Interviewer: How does a small helical binder hold a surface that mixes exposed loop backbone, scattered nonpolar side chains and a highly charged helix? That is the problem at this site on large ribosomal subunit protein bL9.

The target sequence: MKVVLLKDVAGLGIRGQVVKVAEGYGRNYLIPKGLAEEATPGRIKELARLDQAREERVERLAAQARKVAAGLKGLTVRIPARAGEGGKLFGSVGNKDIAAALAARHNLKIDRKKLELKEPIRSLGKFPVLARLHPGVQVEFEVEVVDNGT

The starting minibinder, 91 residues long: SEELERAIKRAVRILMKVLKENGYPDKTKEEVEEGLREFLKLNNKEFVEKFVKMIKEKSDEELTKIFYKALAYGIEEGFRMKLYKAIQKVQ

Folding the sequences together gives this model.
């Protein structure tokens, strides 16, 4: 018989896996113990639909990430900031500020958690930033912190 | 077996690189290896043989793509299910 595992079962498989087992093992041990449920044709069809929907979502996210990466490639994002003597900022520029500038100036909505900056920026100048948008999709762009001074 | 150990070591090496490049620099080699060994122990002998065959026959580039695709399903549970399906396709 075929069963869907509800939990990891050593020597048999992982949770969510459809496995073929002896009838007695399935009906008298796995199912009563809550380790599996019967994989009826209807249940298998439902699982295939859920898997297809997840696969489509993952691919859509990957395609969206590649589009955003193309928009970031070769981009210099300018962030005005108040600087004091020697070009030192009164505060710092971090991932939050970079994400905000990307949204406001370039219409690129990127989660700040996907931006990698080694340290907060505390001076005027140009700094590389890495965007890790999706597994296997990353791009480096440039942030230029410019004096907001009048 | 010795062949299994070599396959595990190669898979861990490639997976460490994939994880580091994709925002998981805190995963240690020991954690990744233990997770892979536990995953393999949950499966039958035939499946483990398919894993060994996949690791032996595929290039580093091919294995990297398989691990990227699995990682797109998340860390842990989603990764395991997608990797499981990739290994099951080995003939």
């Amino acid at each position: 018989m075929k069963v869907v595992l509800l939990k990891d079962v050593a020597g048999l498989g992982i949770r969510g896996q459809v496995v073929k087992v002896a009838e007695g093992y399935g009906r008298n041990y796995l199912i009563p113990k809550g380790l599996a449920e019967e994989a009826t044709p209807g249940r298998i069809k439902e699982l295939a639909r859920l898997d297809q929907a997840r696969e489509e979502r993952v691919e859509r996210l990957a395609a969206q990430a590649r589009k955003v990466a193309a928009g970031l490639k070769g981009l210099t994002v300018r962030i005005p900031a108040r600087a004091g003597e020697g070009g030192k900022l009164f505060g710092s520029v971090g991932n939050k500020d970079i994400a905000a500038a990307l949204a406001a100036r370039h219409n690129l909505k990127i989660d700040r958690k996907k931006l990698e900056l080694k340290e907060p920026i505390r001076s005027l100048g140009k700094f590389p930033v890495l965007a890790r948008l999706h597994p296997g999709v990353q791009v480096e762009f440039e942030v230029e912190v410019v004096d907001n001074g009048t | 077996s010795e062949e299994l150990e070599r396959a595990i070591k190669r898979a861990v090496r490639i997976l460490m690189k994939v994880l580091k490049e994709n925002g998981y620099p805190d995963k240690t080699k020991e954690e990744v290896e233990e997770g892979l060994r536990e995953f393999l122990k949950l499966n039958n002998k035939e499946f483990v043989e398919k894993f060994v065959k996949m690791i032996k026959e595929k290039s580093d580039e091919e294995l990297t793509k398989i691990f990227y695709k699995a990682l797109a399903y998340g860390i842990e549970e989603g990764f395991r299910m997608k990797l499981y399906k990739a290994i099951q396709k080995v003939q």

Designer: It has to cover the nonpolar patches while finding partners for the polar groups it takes away from water. The structures and outcomes here are all computed, with no assay behind them.

Interviewer: Start with E21L/G23S/Y68R/R80L. The binder's E21 backbone hydrogen-bonds to target R132, which G23 grazes. Y68 rests on target G136, and R80 pairs with target D8 and lies against I14. Is this variant predicted to bind less or more avidly than the start?

Designer: Far less avidly, so the start stays. No reliable bound arrangement emerges. Losing the R80 salt bridge may contribute, but the four changes cannot be separated.

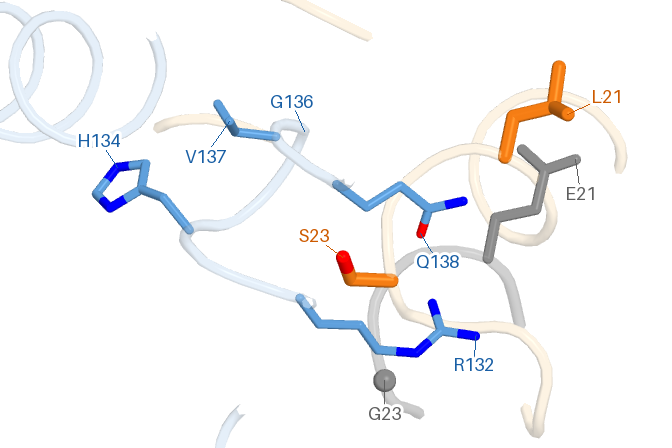
G23S and E21L are shown near target R132, H134 and G136, with old side chains gray, new ones orange and target residues blue. Throughout, dashed lines are the polar contacts of just the one model drawn; only those that persist from model to model count as bonds in the text.

Interviewer: M81F alters a helix 5 methionine lying against target I14, G16 and Q17. Is the prediction better, worse or a tie?

Designer: Better, and this becomes the best design so far. F81 meets target D51 instead, while binder Y73 loses its hydrogen bond to target E55. A rigid ring may fill the space better, though the contacts alone don't explain the gain.

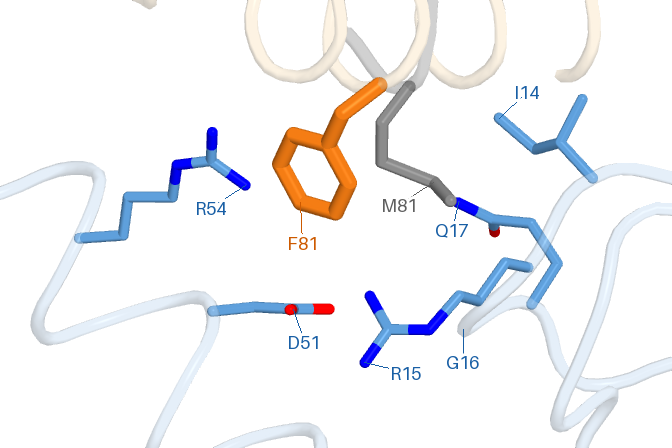
M81F is shown with target I14, G16, Q17 and D51.

Interviewer: K82A shortens a neighboring lysine that now only brushes target E55. Would that hurt the modelled grip?

Designer: No, binding is expected to hold about steady, and K82 stays. Alanine makes no lasting contact, but there is probably little to lose in this arrangement.

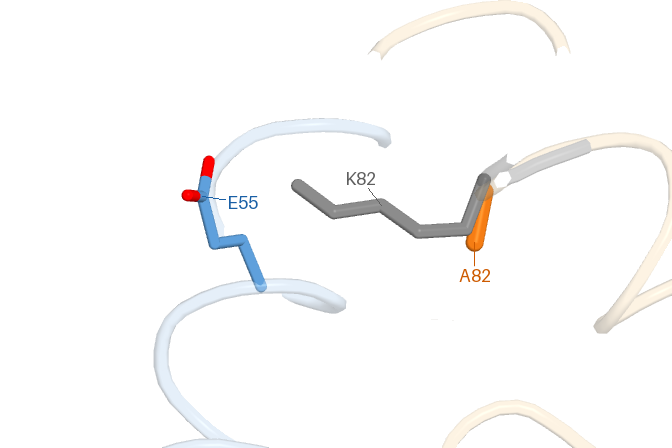
K82A is shown beside target E55.

Interviewer: N44D changes a loop residue whose backbone hydrogen-bonds to that of target G11. Is predicted binding less or more avid?

Designer: Less avid, so N44 remains. Aspartate only skims G11. Its charge may shift the loop enough to break the backbone pairing.

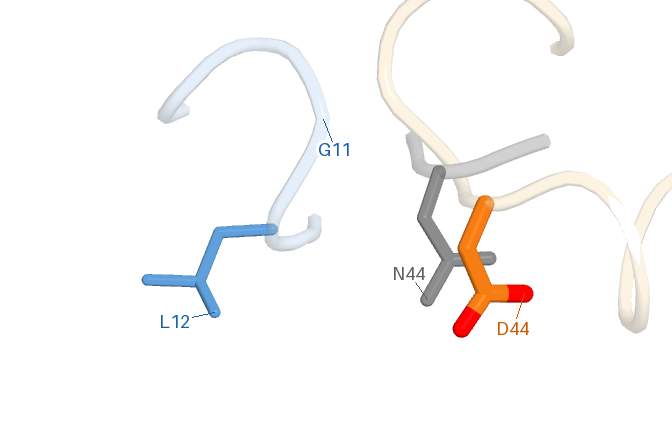
N44D is shown with target G11 and L12.

Interviewer: Take N22Q/F39Y/N43P/A72T. Binder N22 touches target P135 and bonds to the G136 backbone, F39 covers target I14, N43 grazes the target loop from G11 to I14, and A72 sits against target H134 and P135. How would you tag the prediction?

Designer: Far worse, and the set is dropped. With no dependable model of the complex, I can't assign blame to any one change.

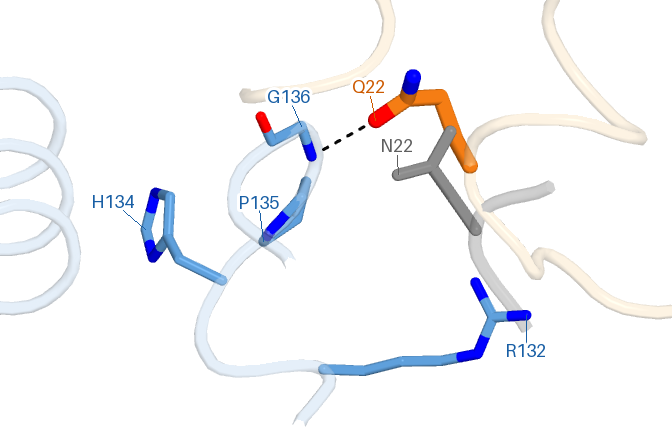
N22Q is shown near target H134, P135 and G136.

Interviewer: Y84V removes a helix 5 ring that lies on target I14 and Q17. Would the grip suffer?

Designer: No, predicted binding is about the same, and Y84 is retained. Valine still reaches I14, which suggests the ring's contact with Q17 is dispensable here.

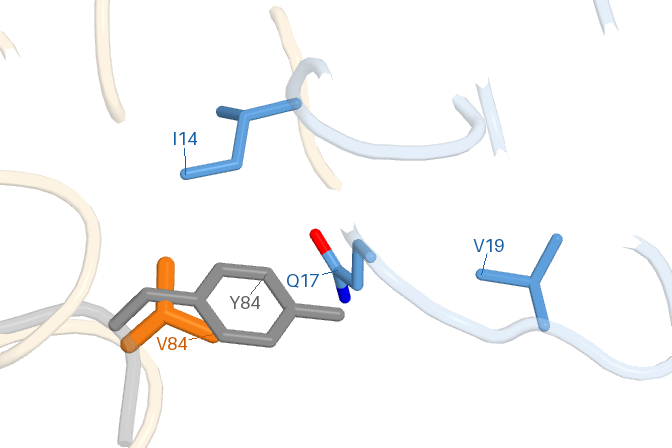
Y84V is shown with target I14, Q17 and V19.

Interviewer: Y73E replaces a helix 4 tyrosine leaning on target R54 and V58. Does it bind less or more avidly in the prediction?

Designer: Far less avidly, with no convincing placement, so it is discarded. Glutamate probably cannot cover the valine and the arginine's hydrocarbon stem as a ring does, and target E55 may repel it.

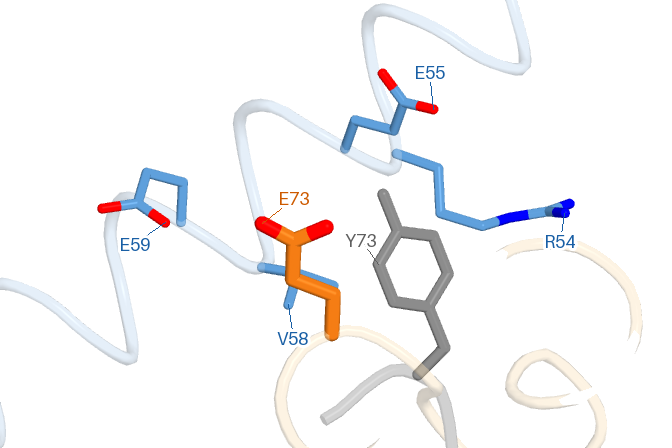
Y73E is shown with target R54, E55 and V58.

Interviewer: Next door is A72P, at the alanine against target H134 and P135. Better, worse or tie?

Designer: Far worse as computed, and alanine stays. The binder finds no clear seat. Proline lacks a backbone amide hydrogen and likely distorts helix 4.

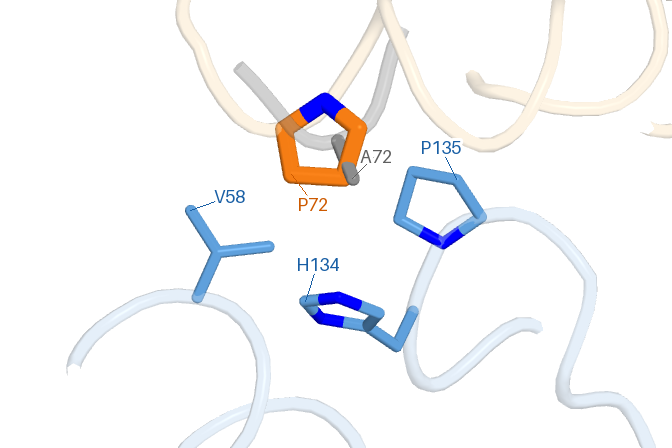
A72P is shown with target V58, H134 and P135.

Interviewer: Consider L42T/N43Q/A72N/K82H. Binder L42 touches target D8 and I14 and pairs its backbone with G11, L12 and G13. N43 skims that loop, A72 meets target H134 and P135, and K82 brushes target E55. Would this hurt the grip?

Designer: Yes, it is predicted to weaken binding, and the variant is set aside. T42 loses the bond to G11. Q43 bonds to target Q17, N72 moves to target A62 and R66, and H82 and K85 engage target E55. Binder Y68 leaves target P135 and G136, and Y73 leaves target R54. The binder seems to shift, with the new contacts failing to repay the old.

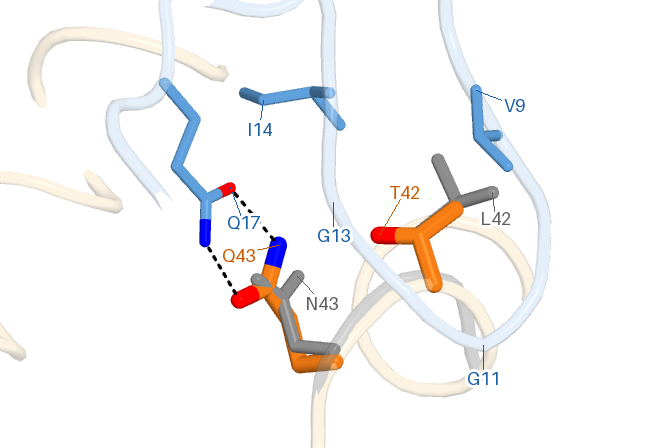
L42T and N43Q are shown near target G11, G13, I14 and Q17, with the old binder laid onto the new pose.

Interviewer: R80M changes the helix 5 arginine that pairs with target D8 and touches I14. Less or more avid?

Designer: Far less avid, by prediction, so R80 stays. No trustworthy complex forms. Methionine offers a long nonpolar chain without the charge, so the salt bridge is probably what is missed. That also fits the earlier variant containing R80L.

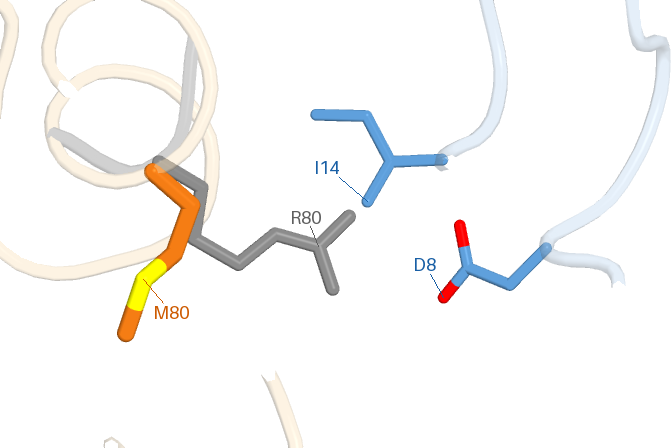
R80M is shown with target D8 and I14.

Interviewer: L42E changes the helix 2 leucine that sits against target D8 and I14 and bonds to the loop between them. Which tag does the prediction get?

Designer: Far worse, and leucine is kept. The bound arrangement becomes uncertain. A carboxylate would plausibly be repelled by D8 and be costly to bury against I14.

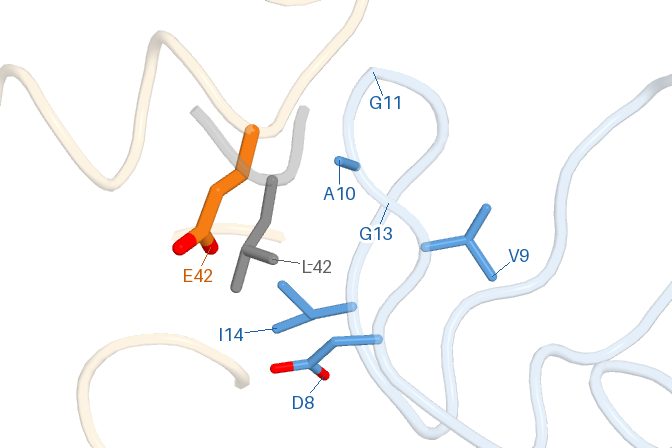
L42E is shown with target D8, A10 and I14.

Interviewer: Now K41R/Y68Q/E77I/F81M. Binder K41 pairs backbones with target G11, Y68 covers target P135 and G136, E77 forms a salt bridge with target R15, and F81 touches target D51. Would the grip loosen?

Designer: Yes, weaker binding is expected, so these are not carried forward. R41 and I77 scarcely reach their partners, Q68 keeps only G136, and M81 returns to target I14. Binder L42 also loses its bond to G11, although K85 gains a salt bridge to target E55. Undoing M81F probably accounts for some of the loss.

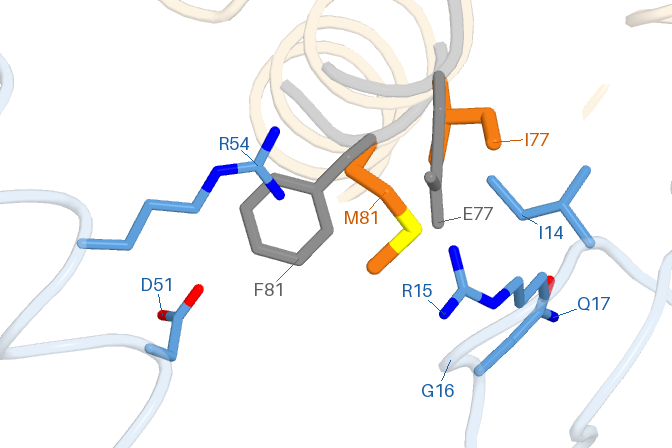
F81M and E77I are shown with target I14, R15 and D51.

Interviewer: What about N43Q alone, at the loop asparagine that grazes target G11 through I14? Does it bind less or more avidly?

Designer: More avidly in the prediction, so it joins M81F in the best design so far. Q43 hydrogen-bonds to target Q17, and binder Y84 gains a bond to the target V18 backbone. The extra methylene probably supplies the reach. Q43 also bonds to Q17 in the earlier combination, where the other changes apparently outweigh it.

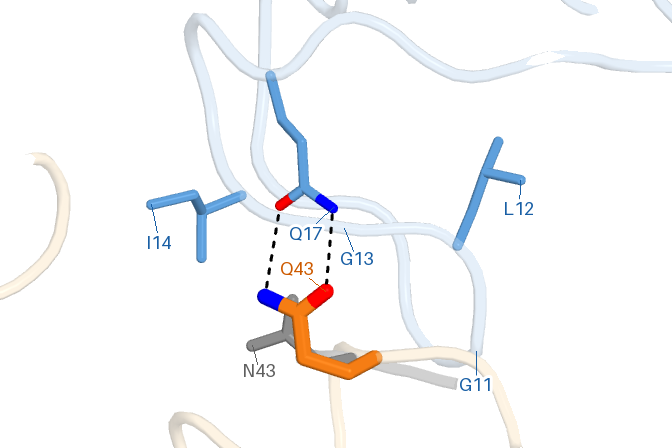
N43Q is shown with target G13, I14 and Q17.

Interviewer: In E34K/Y68E/Y73W/E77Q, binder E34 and, by now, E77 have no stable target partner. Y68 lies on target P135 and G136, while Y73 touches target R54 and V58 and bonds to R54 through its own backbone. Better, worse or tie?

Designer: Better as modelled, and all four are carried forward. W73 keeps those contacts, spreads onto target D51 and E55, and hydrogen-bonds to E55. Q77 rests on target R15 and bonds to its backbone. E68 still meets P135 and G136, and K34 has no steady partner. Binder E21 and N22 gain bonds to target Q138, while Y84 loses its bond to target V18. The larger ring is a plausible contributor, but no variant isolates it.

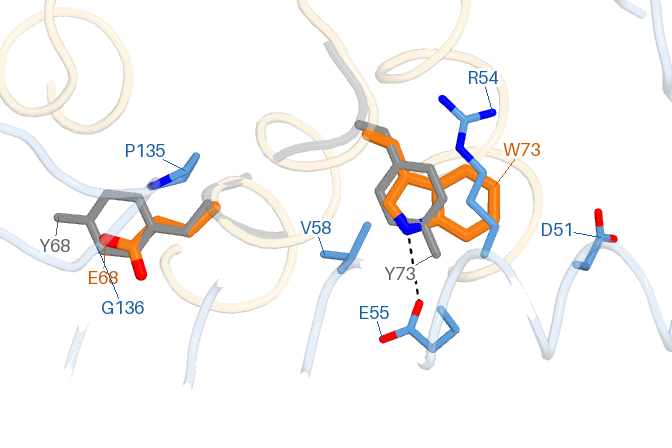
Y73W and Y68E are shown with target D51, R54, E55, V58, P135 and G136.

Interviewer: N22G removes a helix 1 side chain that touches target P135 and bonds to Q138 and the G136 backbone. Would that hurt the grip?

Designer: Yes, computed binding weakens, and N22 stays. Glycine hardly reaches those residues. Binder L71 and A72 lose P135 and E68 loses G136, though Y24 moves onto P135. The asparagine seems to position this whole patch, and glycine may also loosen the helix.

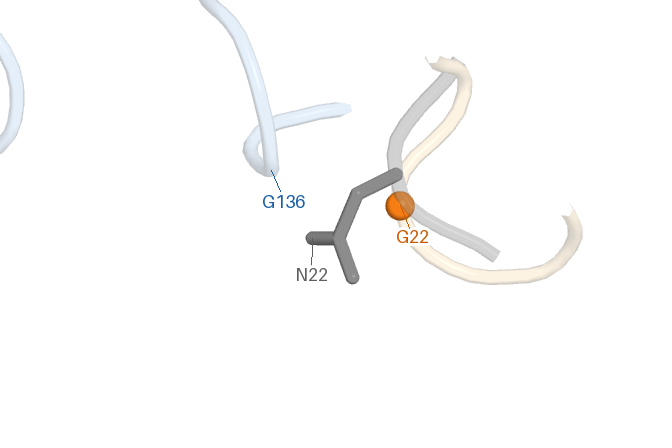
N22G is shown near target G136, with the old binder laid onto the new pose.

Interviewer: K82N replaces a lysine that now forms a salt bridge with target E55. Is predicted binding less or more avid?

Designer: Far less avid, so lysine remains. N82 bonds to target R54, and binder K89 takes up E55. W73 loses its contact with target D51 and its bonds to R54 and E55. K82A is tolerated when the lysine hardly reaches E55, so the difference may reflect the changed surroundings, or asparagine drawing R54 away from W73.

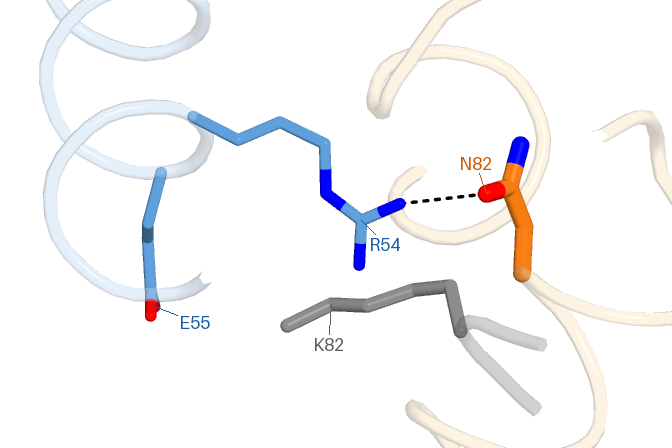
K82N is shown with target R54 and E55.

Interviewer: Which design is best overall?

Designer: The one carrying E34K/N43Q/Y68E/Y73W/E77Q/M81F. It is predicted to be far better than the start, with a confidently modelled interface.

Its sequence: SEELERAIKRAVRILMKVLKENGYPDKTKEEVEKGLREFLKLQNKEFVEKFVKMIKEKSDEELTKIFEKALAWGIEQGFRFKLYKAIQKVQ

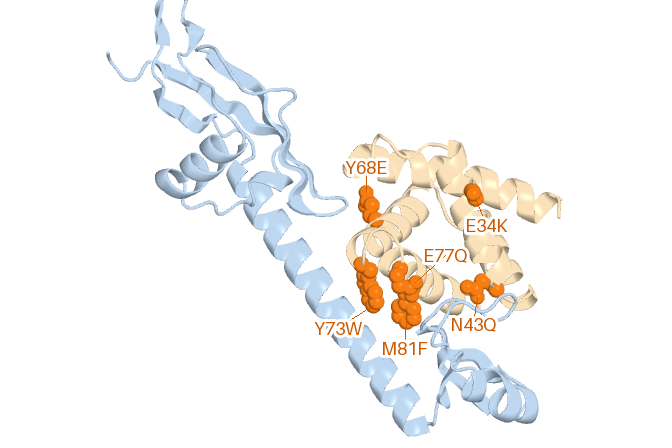
The whole final complex is shown with the target pale blue, the binder pale orange and side chains that differ from the start as orange spheres.

Interviewer: So what does this target want from a binder?

Designer: Along the target stretch from D8 to Q17, the predictions favor backbone pairing around a nonpolar L42, a positive R80 facing target D8, and Q43 reaching target Q17. Toward the target's charged helix, they favor aromatic rings at binder positions 73 and 81, with K82 paired to target E55. Around target P135, they favor the hydrogen-bonding N22 and the small A72. Binder position 84 appears more forgiving.

The predictions argue against acidic side chains at binder positions 42, 44 and 73, proline at 72, glycine at 22, an uncharged residue at 80, and asparagine in place of a salt-bridged K82.